# Fitting a nanobody to a bacterial ryanodine receptor

How does a protein grip a surface where acidic, basic and aromatic side chains sit side by side? Covering a ring can be favorable, but covering the charge next to it means stripping away water, a cost that a polar partner has to repay. That is the problem posed by this patch of helices and loops on the bacterial ryanodine receptor Ryr.

The target sequence, which may be one domain of the protein: MKETYTPQSVDTSKINLPGSIMELVELLAQNSHDIWAQRRIQEGWTFGTSRDDVNKKHPCLVPYQQLPESEKEYDRDSVTATIKVIIALGYVIEKRKETFNDKKLHRFT

The starting binder, a nanobody of 115 residues: QLQLVESGGGLVQAGGSMRLSCAASRNIYGFSMGWHRQAPGKQRELVAKILSGWINYADSVKGRFTISRDNTKNTVYLQMNSLKVEDTAVYYCAAYDIAEKVFYWGQGTQVTVSS

Modelled complex:
Amino acid sequence: MKETYTPQSVDTSKINLPGSIMELVELLAQNSHDIWAQRRIQEGWTFGTSRDDVNKKHPCLVPYQQLPESEKEYDRDSVTATIKVIIALGYVIEKRKETFNDKKLHRFT
Amino acid sequence: QLQLVESGGGLVQAGGSMRLSCAASRNIYGFSMGWHRQAPGKQRELVAKILSGWINYADSVKGRFTISRDNTKNTVYLQMNSLKVEDTAVYYCAAYDIAEKVFYWGQGTQVTVSS
């Protein structure tokens, strides 16, 4: 008999994200949406006001900023869930602070 | 497809407690599961949602309601404590398919909180 697959996720119920991570969540949510949309477009999908699998129309095939907030929240949820796993597994997430040398590099690009 | 059936609703006095259940027709891995409600004359609103242990609540229910899921039973629960008359609504179970970006909805269960 085939073994039954029972997926088990990491317990993140006690992980609280600092408010400083919310800007990162927004950027990652937008990027996640763009990757999803690129894949759909590559597969022949286009925008339509309602989902239509026969004609490959999807109402979320718009720029992230044009999504309803409820749709953006689901992208944020997915990113947040992943970030919580990273922290629960013992990693830290820090944004590199801009230094004097970094500012000089920007002038040459 | 995914079918959702709510149960556990009914009449309860203010200050009381009630537990709603939502049975899914198949496994719920890959879904953001949640509860929404619609009071008479109002728009449907999110009450609570859960994804891989991440939980979000509407401000109006924080501290009183608890969402949970049992993936082995394909079931989502909403424990409602300290109920108020304002919680009176039809409660709908919802599943959001993250990969397809599509919602599945149950038929709803009535919760009535009397004073």

All structures and binding changes here are a computational model's predictions, not experimental observations. Each design adds mutations to the best one so far, called the reference, and is compared with it. Residues are numbered sequentially along each chain, not by an antibody scheme, and CDR1, CDR2 and CDR3 are the nanobody's binding loops.

## The charged stretch of CDR3, with a visit to CDR1

What happens when the binder takes on Y29L in CDR1 and K101Y in CDR3?

Result: The pair is predicted to weaken binding. In the reference, binder Tyr29 rests on target Pro7, while binder Lys101 lies against target Trp36 and Cys60 and forms a salt bridge with Asp75. Tyrosine cannot supply that positive charge, but the design has no reliable bound model, and the effects of the two mutations cannot be separated.

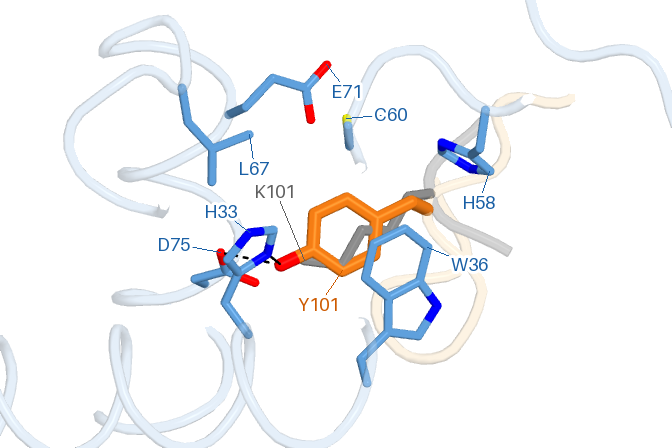
K101Y, with the old side chain in gray, the new one in orange and target residues, including Trp36, Cys60 and Asp75, in blue. Only one of the repeated predictions is pictured each time, with dashes for its possible hydrogen bonds; the text follows the consensus of the predictions, so the two can differ.

Does shortening the neighboring acid with E100D matter?

Result: The mutation is predicted to be neutral and is not kept. Binder Glu100 forms salt bridges with target Arg40 and Arg51, plus backbone hydrogen bonds to Arg51 and His58. Aspartate retains the Arg40 and His58 links but only leans on Arg51, and binder Lys49 stops packing against target Asp77. The polar links to Arg51 appear dispensable in this setting.

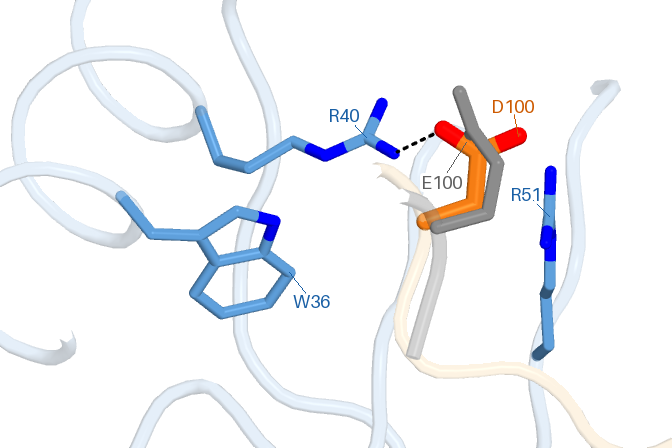
E100D beside target Trp36, Arg40 and Arg51.

What does reversing a charge with K101E do?

Result: This design ranks worse. The model finds no dependable placement for it, so its contacts are unknown. A plausible reason is that glutamate puts a negative charge near target Asp75, replacing attraction with repulsion.

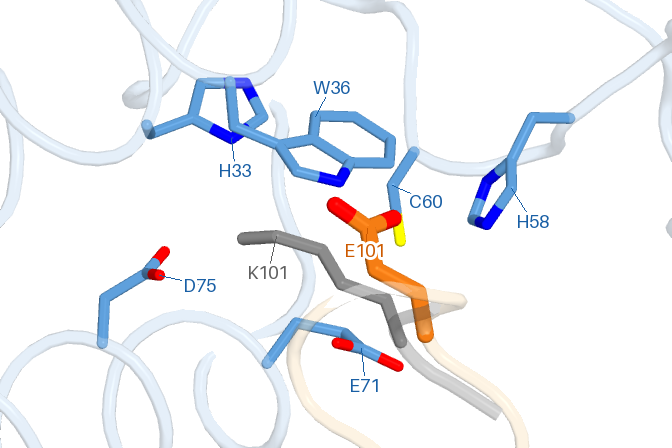
K101E laid onto the earlier design's pose, near target Trp36, Cys60 and Asp75.

And K101R, which keeps the positive charge?

Result: It is expected to be a weaker binder, again with no trustworthy pose. Charge alone therefore cannot explain the preference for lysine. With tyrosine, glutamate and arginine all in poorer designs, the site seems to need both a slender chain beside target Trp36 and Cys60 and a compact positive tip at Asp75.

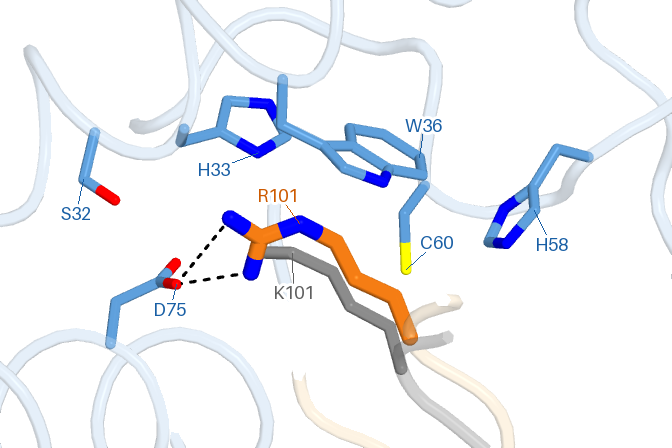
K101R among target His33, Trp36, His58, Cys60 and Asp75.

## Along the target helix from Glu71 to Lys84

How does the binder respond to G53A in CDR2 together with Y96F in CDR3?

Result: The combination is predicted to be deleterious. Binder Gly53 only grazes target Thr12, whereas binder Tyr96 packs against target Glu71 and Tyr74 and hydrogen-bonds to Glu71. Phenylalanine lacks the hydroxyl for such a bond, and alanine restricts the backbone more than glycine. Either could matter, and the modelled complex is too uncertain to say which.

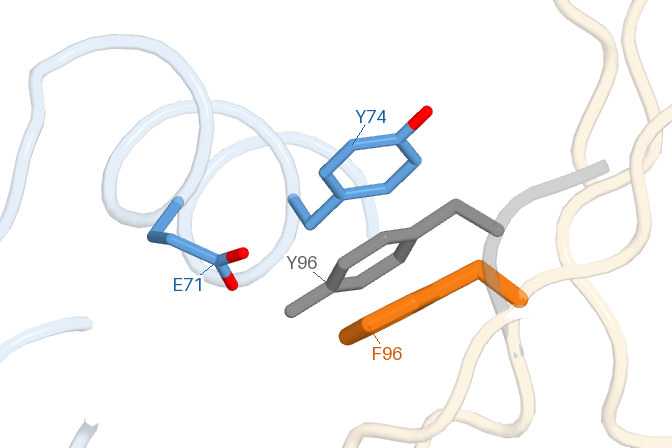
Y96F next to target Glu71 and Tyr74.

What about Y29D in CDR1 with L51V in CDR2?

Result: The design ranks worse and has no well-defined bound position. Aspartate removes the ring that covers target Pro7, while valine shortens the binder side chain that reaches target Ser78. Lost packing is a reasonable guess, though neither mutation can be singled out.

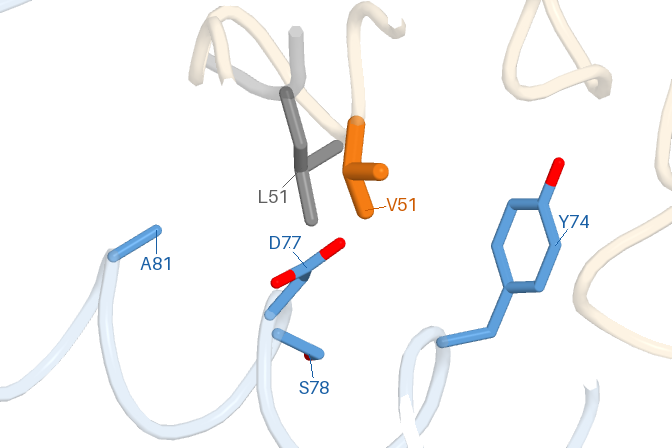
L51V facing target Tyr74, Asp77, Ser78 and Ala81.

What follows from replacing two aromatic residues, with W54D in CDR2 and Y96V in CDR3?

Result: Together they are predicted to be damaging. Binder Trp54 lies across target Asp77, Thr80 and Lys84, and binder Tyr96 meets Glu71 and Tyr74 at the other end of that stretch. Both rings are gone and no convincing pose emerges, so this design alone cannot apportion the loss.

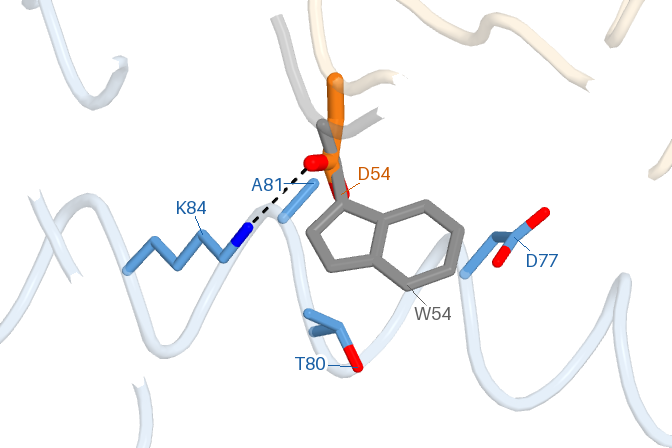
W54D with target Asp77, Thr80, Ala81 and Lys84.

## The rim near target Ser9 and the surface around Tyr74

What does a larger, polar side chain bring in G53H?

Result: The design ranks about the same, so glycine stays. Where glycine hardly reaches target Thr12, histidine packs against target Ser9 and Asp11 and hydrogen-bonds to Ser9. Binder Ser52 also gains a bond to Ser9, while binder Lys49 loses its packing on target Asp77. The new hydrogen bonds may do little more than replace bonds to water.

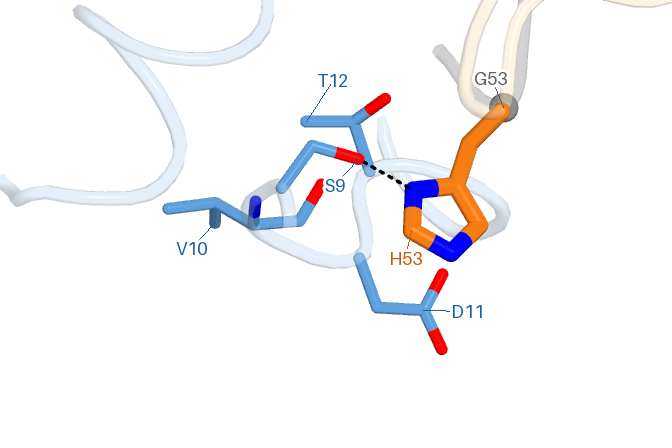
G53H alongside target Ser9, Val10, Asp11 and Thr12.

How does I98F, a swap from a branched side chain to a ring in CDR3, fare?

Result: It is predicted to strengthen binding, and this design becomes the reference. Binder Ile98 makes only glancing contact with target Ser78, but phenylalanine settles against both Ser78 and Tyr74. The broad ring probably covers surface that isoleucine leaves open, without burying another polar group.

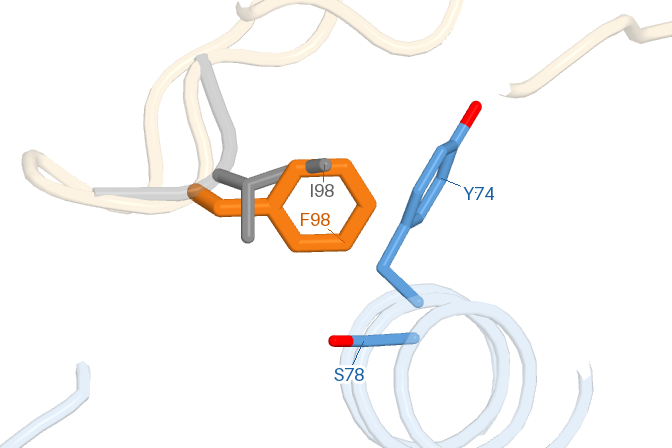
I98F with target Tyr74 and Ser78.

With Phe98 in place, what does S52N do in CDR2?

Result: The mutation is predicted to be tolerated, without a gain, and is set aside. Binder Ser52 scarcely meets target Ser9, whereas Asn52 makes a backbone hydrogen bond with it. Elsewhere, binder Tyr96 loses its packing against target Glu71, so the changes may offset each other.

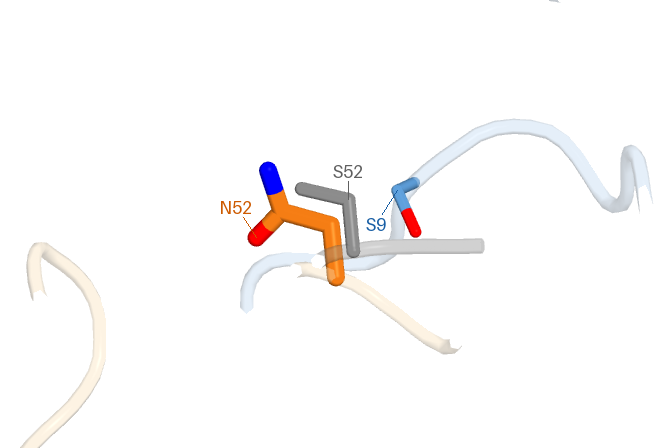
S52N near target Ser9.

What if L51R places a positive charge near target Asp77?

Result: This design is expected to be a weaker binder. In the current reference, binder Leu51 packs against Asp77. Arginine could in principle pair with that acid, but the model cannot settle on a complex. It may be too long, or too close to binder Lys49, which already pairs with Asp77.

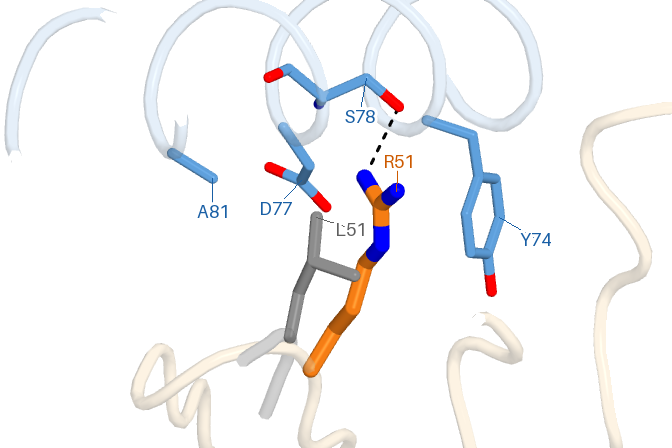
L51R opposite target Tyr74, Asp77, Ser78 and Ala81.

What comes of adding a ring to CDR1 with S32F?

Result: The mutation is predicted to weaken binding. Binder Ser32 sits against target Tyr74, and phenylalanine keeps that contact while extending to Asp77 and Ser78. The contacts do not explain the loss, although crowding or shielding Asp77 from water might. Touching more of the target is no guarantee of a better design.

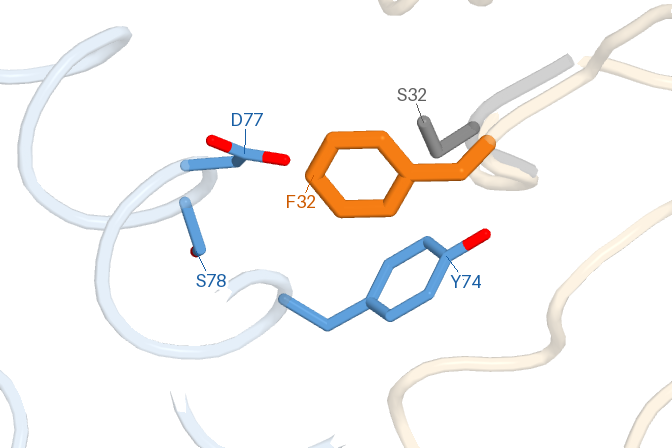
Binder mutation S32F beside target Tyr74, Asp77 and Ser78.

Does S52H change the picture at the rim?

Result: It ranks level with the reference, which stays in place. Serine's faint touch on target Ser9 gives way to a histidine with no consistent target contact, and binder Tyr29 loses its contact with target Pro7. Neither interaction seems decisive here.

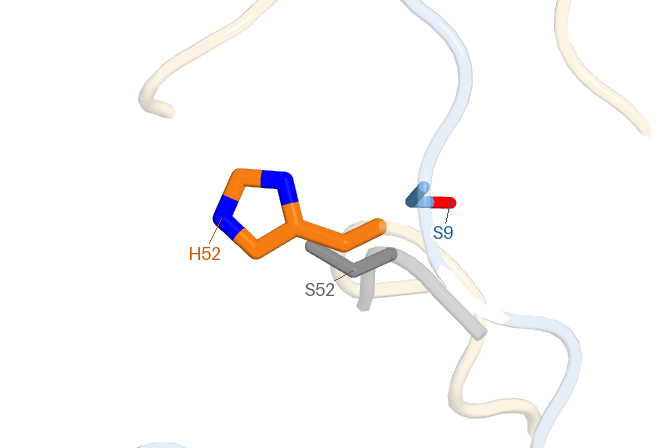
S52H with target Ser9.

How does a larger ring in CDR1, Y29W, compare?

Result: The change is predicted to be neutral and is not carried forward. Tryptophan rests on target Pro7 just as tyrosine does, and binder Trp54 picks up a hydrogen bond to target Asp77. The extra ring area finds no new partner, which may be why it adds nothing.

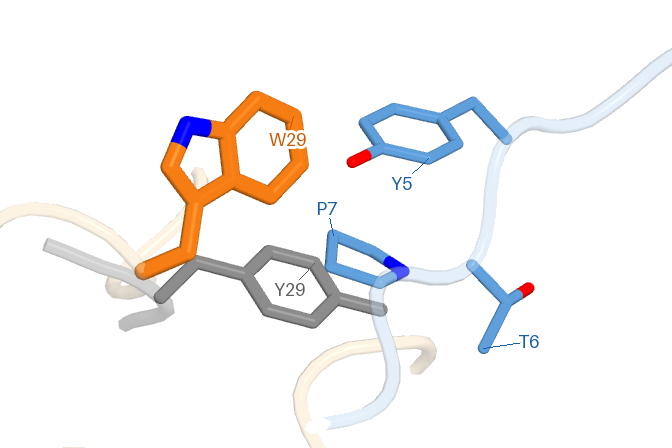
Y29W by target Tyr5, Thr6 and Pro7.

## The helix contacts at target Lys84, Tyr74 and Glu71

What does W54D do as a single mutation?

Result: It is predicted to be beneficial and joins I98F in the reference. Tryptophan's packing across target Asp77, Thr80 and Lys84 is exchanged for a salt bridge to Lys84. A small acid plausibly suits this polar patch better than a large ring. The earlier loss with W54D and Y96V now points toward Y96V, though that design also lacks Phe98.

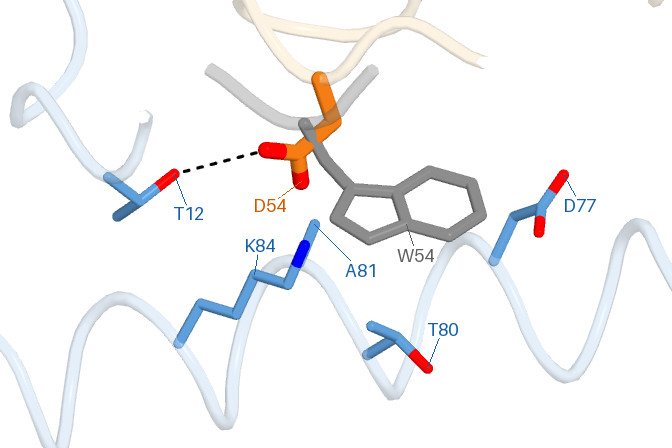
W54D among target Thr12, Asp77, Thr80, Ala81 and Lys84.

What happens when S52N is combined with F103L in CDR3?

Result: The design ranks far better, and both mutations enter the reference. Binder Asn52 packs against target Ser9, which serine only brushes, and binder Leu103 takes over phenylalanine's contact with target Tyr74. Binder Lys101 also gains a backbone hydrogen bond to target His58.

Because S52N alone is neutral in an earlier reference, it is tempting to infer that the smaller leucine lets CDR3 seat more comfortably. But F103L is never tested alone, and Asp54 is now close to Asn52 in the loop, so the credit belongs to the pair.

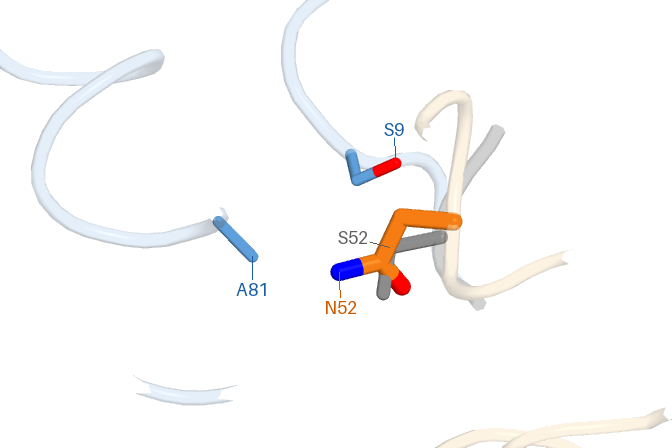
S52N with target Ser9 and Ala81.

What does Y96V do by itself in this reference?

Result: It is predicted to be severely damaging, and the reference stands. Valine has neither the reach nor the hydroxyl with which binder Tyr96 engages target Glu71 and Tyr74, and no credible bound arrangement remains. Every design that replaces this tyrosine ranks worse, including the one with phenylalanine, which hints that the hydroxyl matters along with the ring.

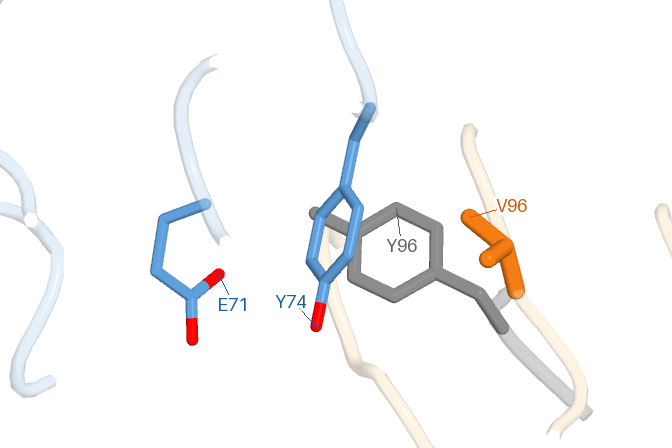
Y96V beside target Glu71 and Tyr74.

## The interface as a whole

The best design carries S52N, W54D, I98F and F103L. It ranks far better than the starting nanobody, and its interface is predicted with confidence.

Its sequence: QLQLVESGGGLVQAGGSMRLSCAASRNIYGFSMGWHRQAPGKQRELVAKILNGDINYADSVKGRFTISRDNTKNTVYLQMNSLKVEDTAVYYCAAYDFAEKVLYWGQGTQVTVSS

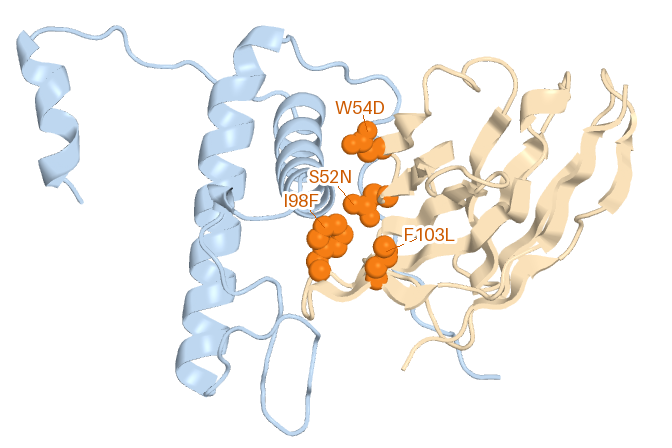
The final complex, with the target in pale blue, the binder in pale orange and the side chains that differ from the start as orange spheres.

The predictions favor a binder anchored through CDR3. The clearest preferences are for tyrosine at binder position 96, meeting target Glu71 and Tyr74, and lysine at 101, running past target Trp36 and Cys60 to Asp75. Either acid at binder position 100 can pair with target Arg40, while the backbone at binder Ala99 bonds to Trp36 and Arg40. Around target Tyr74, the favored binder residues are phenylalanine at 98, a small serine at 32 and leucine at 103, the last supported only together with asparagine at 52.

In CDR2, the favored design pairs binder Lys49 with target Asp77 and binder Asp54 with target Lys84, and keeps leucine at 51. At the rim, tryptophan at binder position 29 and histidine at 52 or 53 are tolerated but bring no predicted gain. The changes to avoid, on these predictions, are replacing Tyr96, exchanging Lys101 even for arginine, putting arginine at 51 and placing a bulky ring at 32.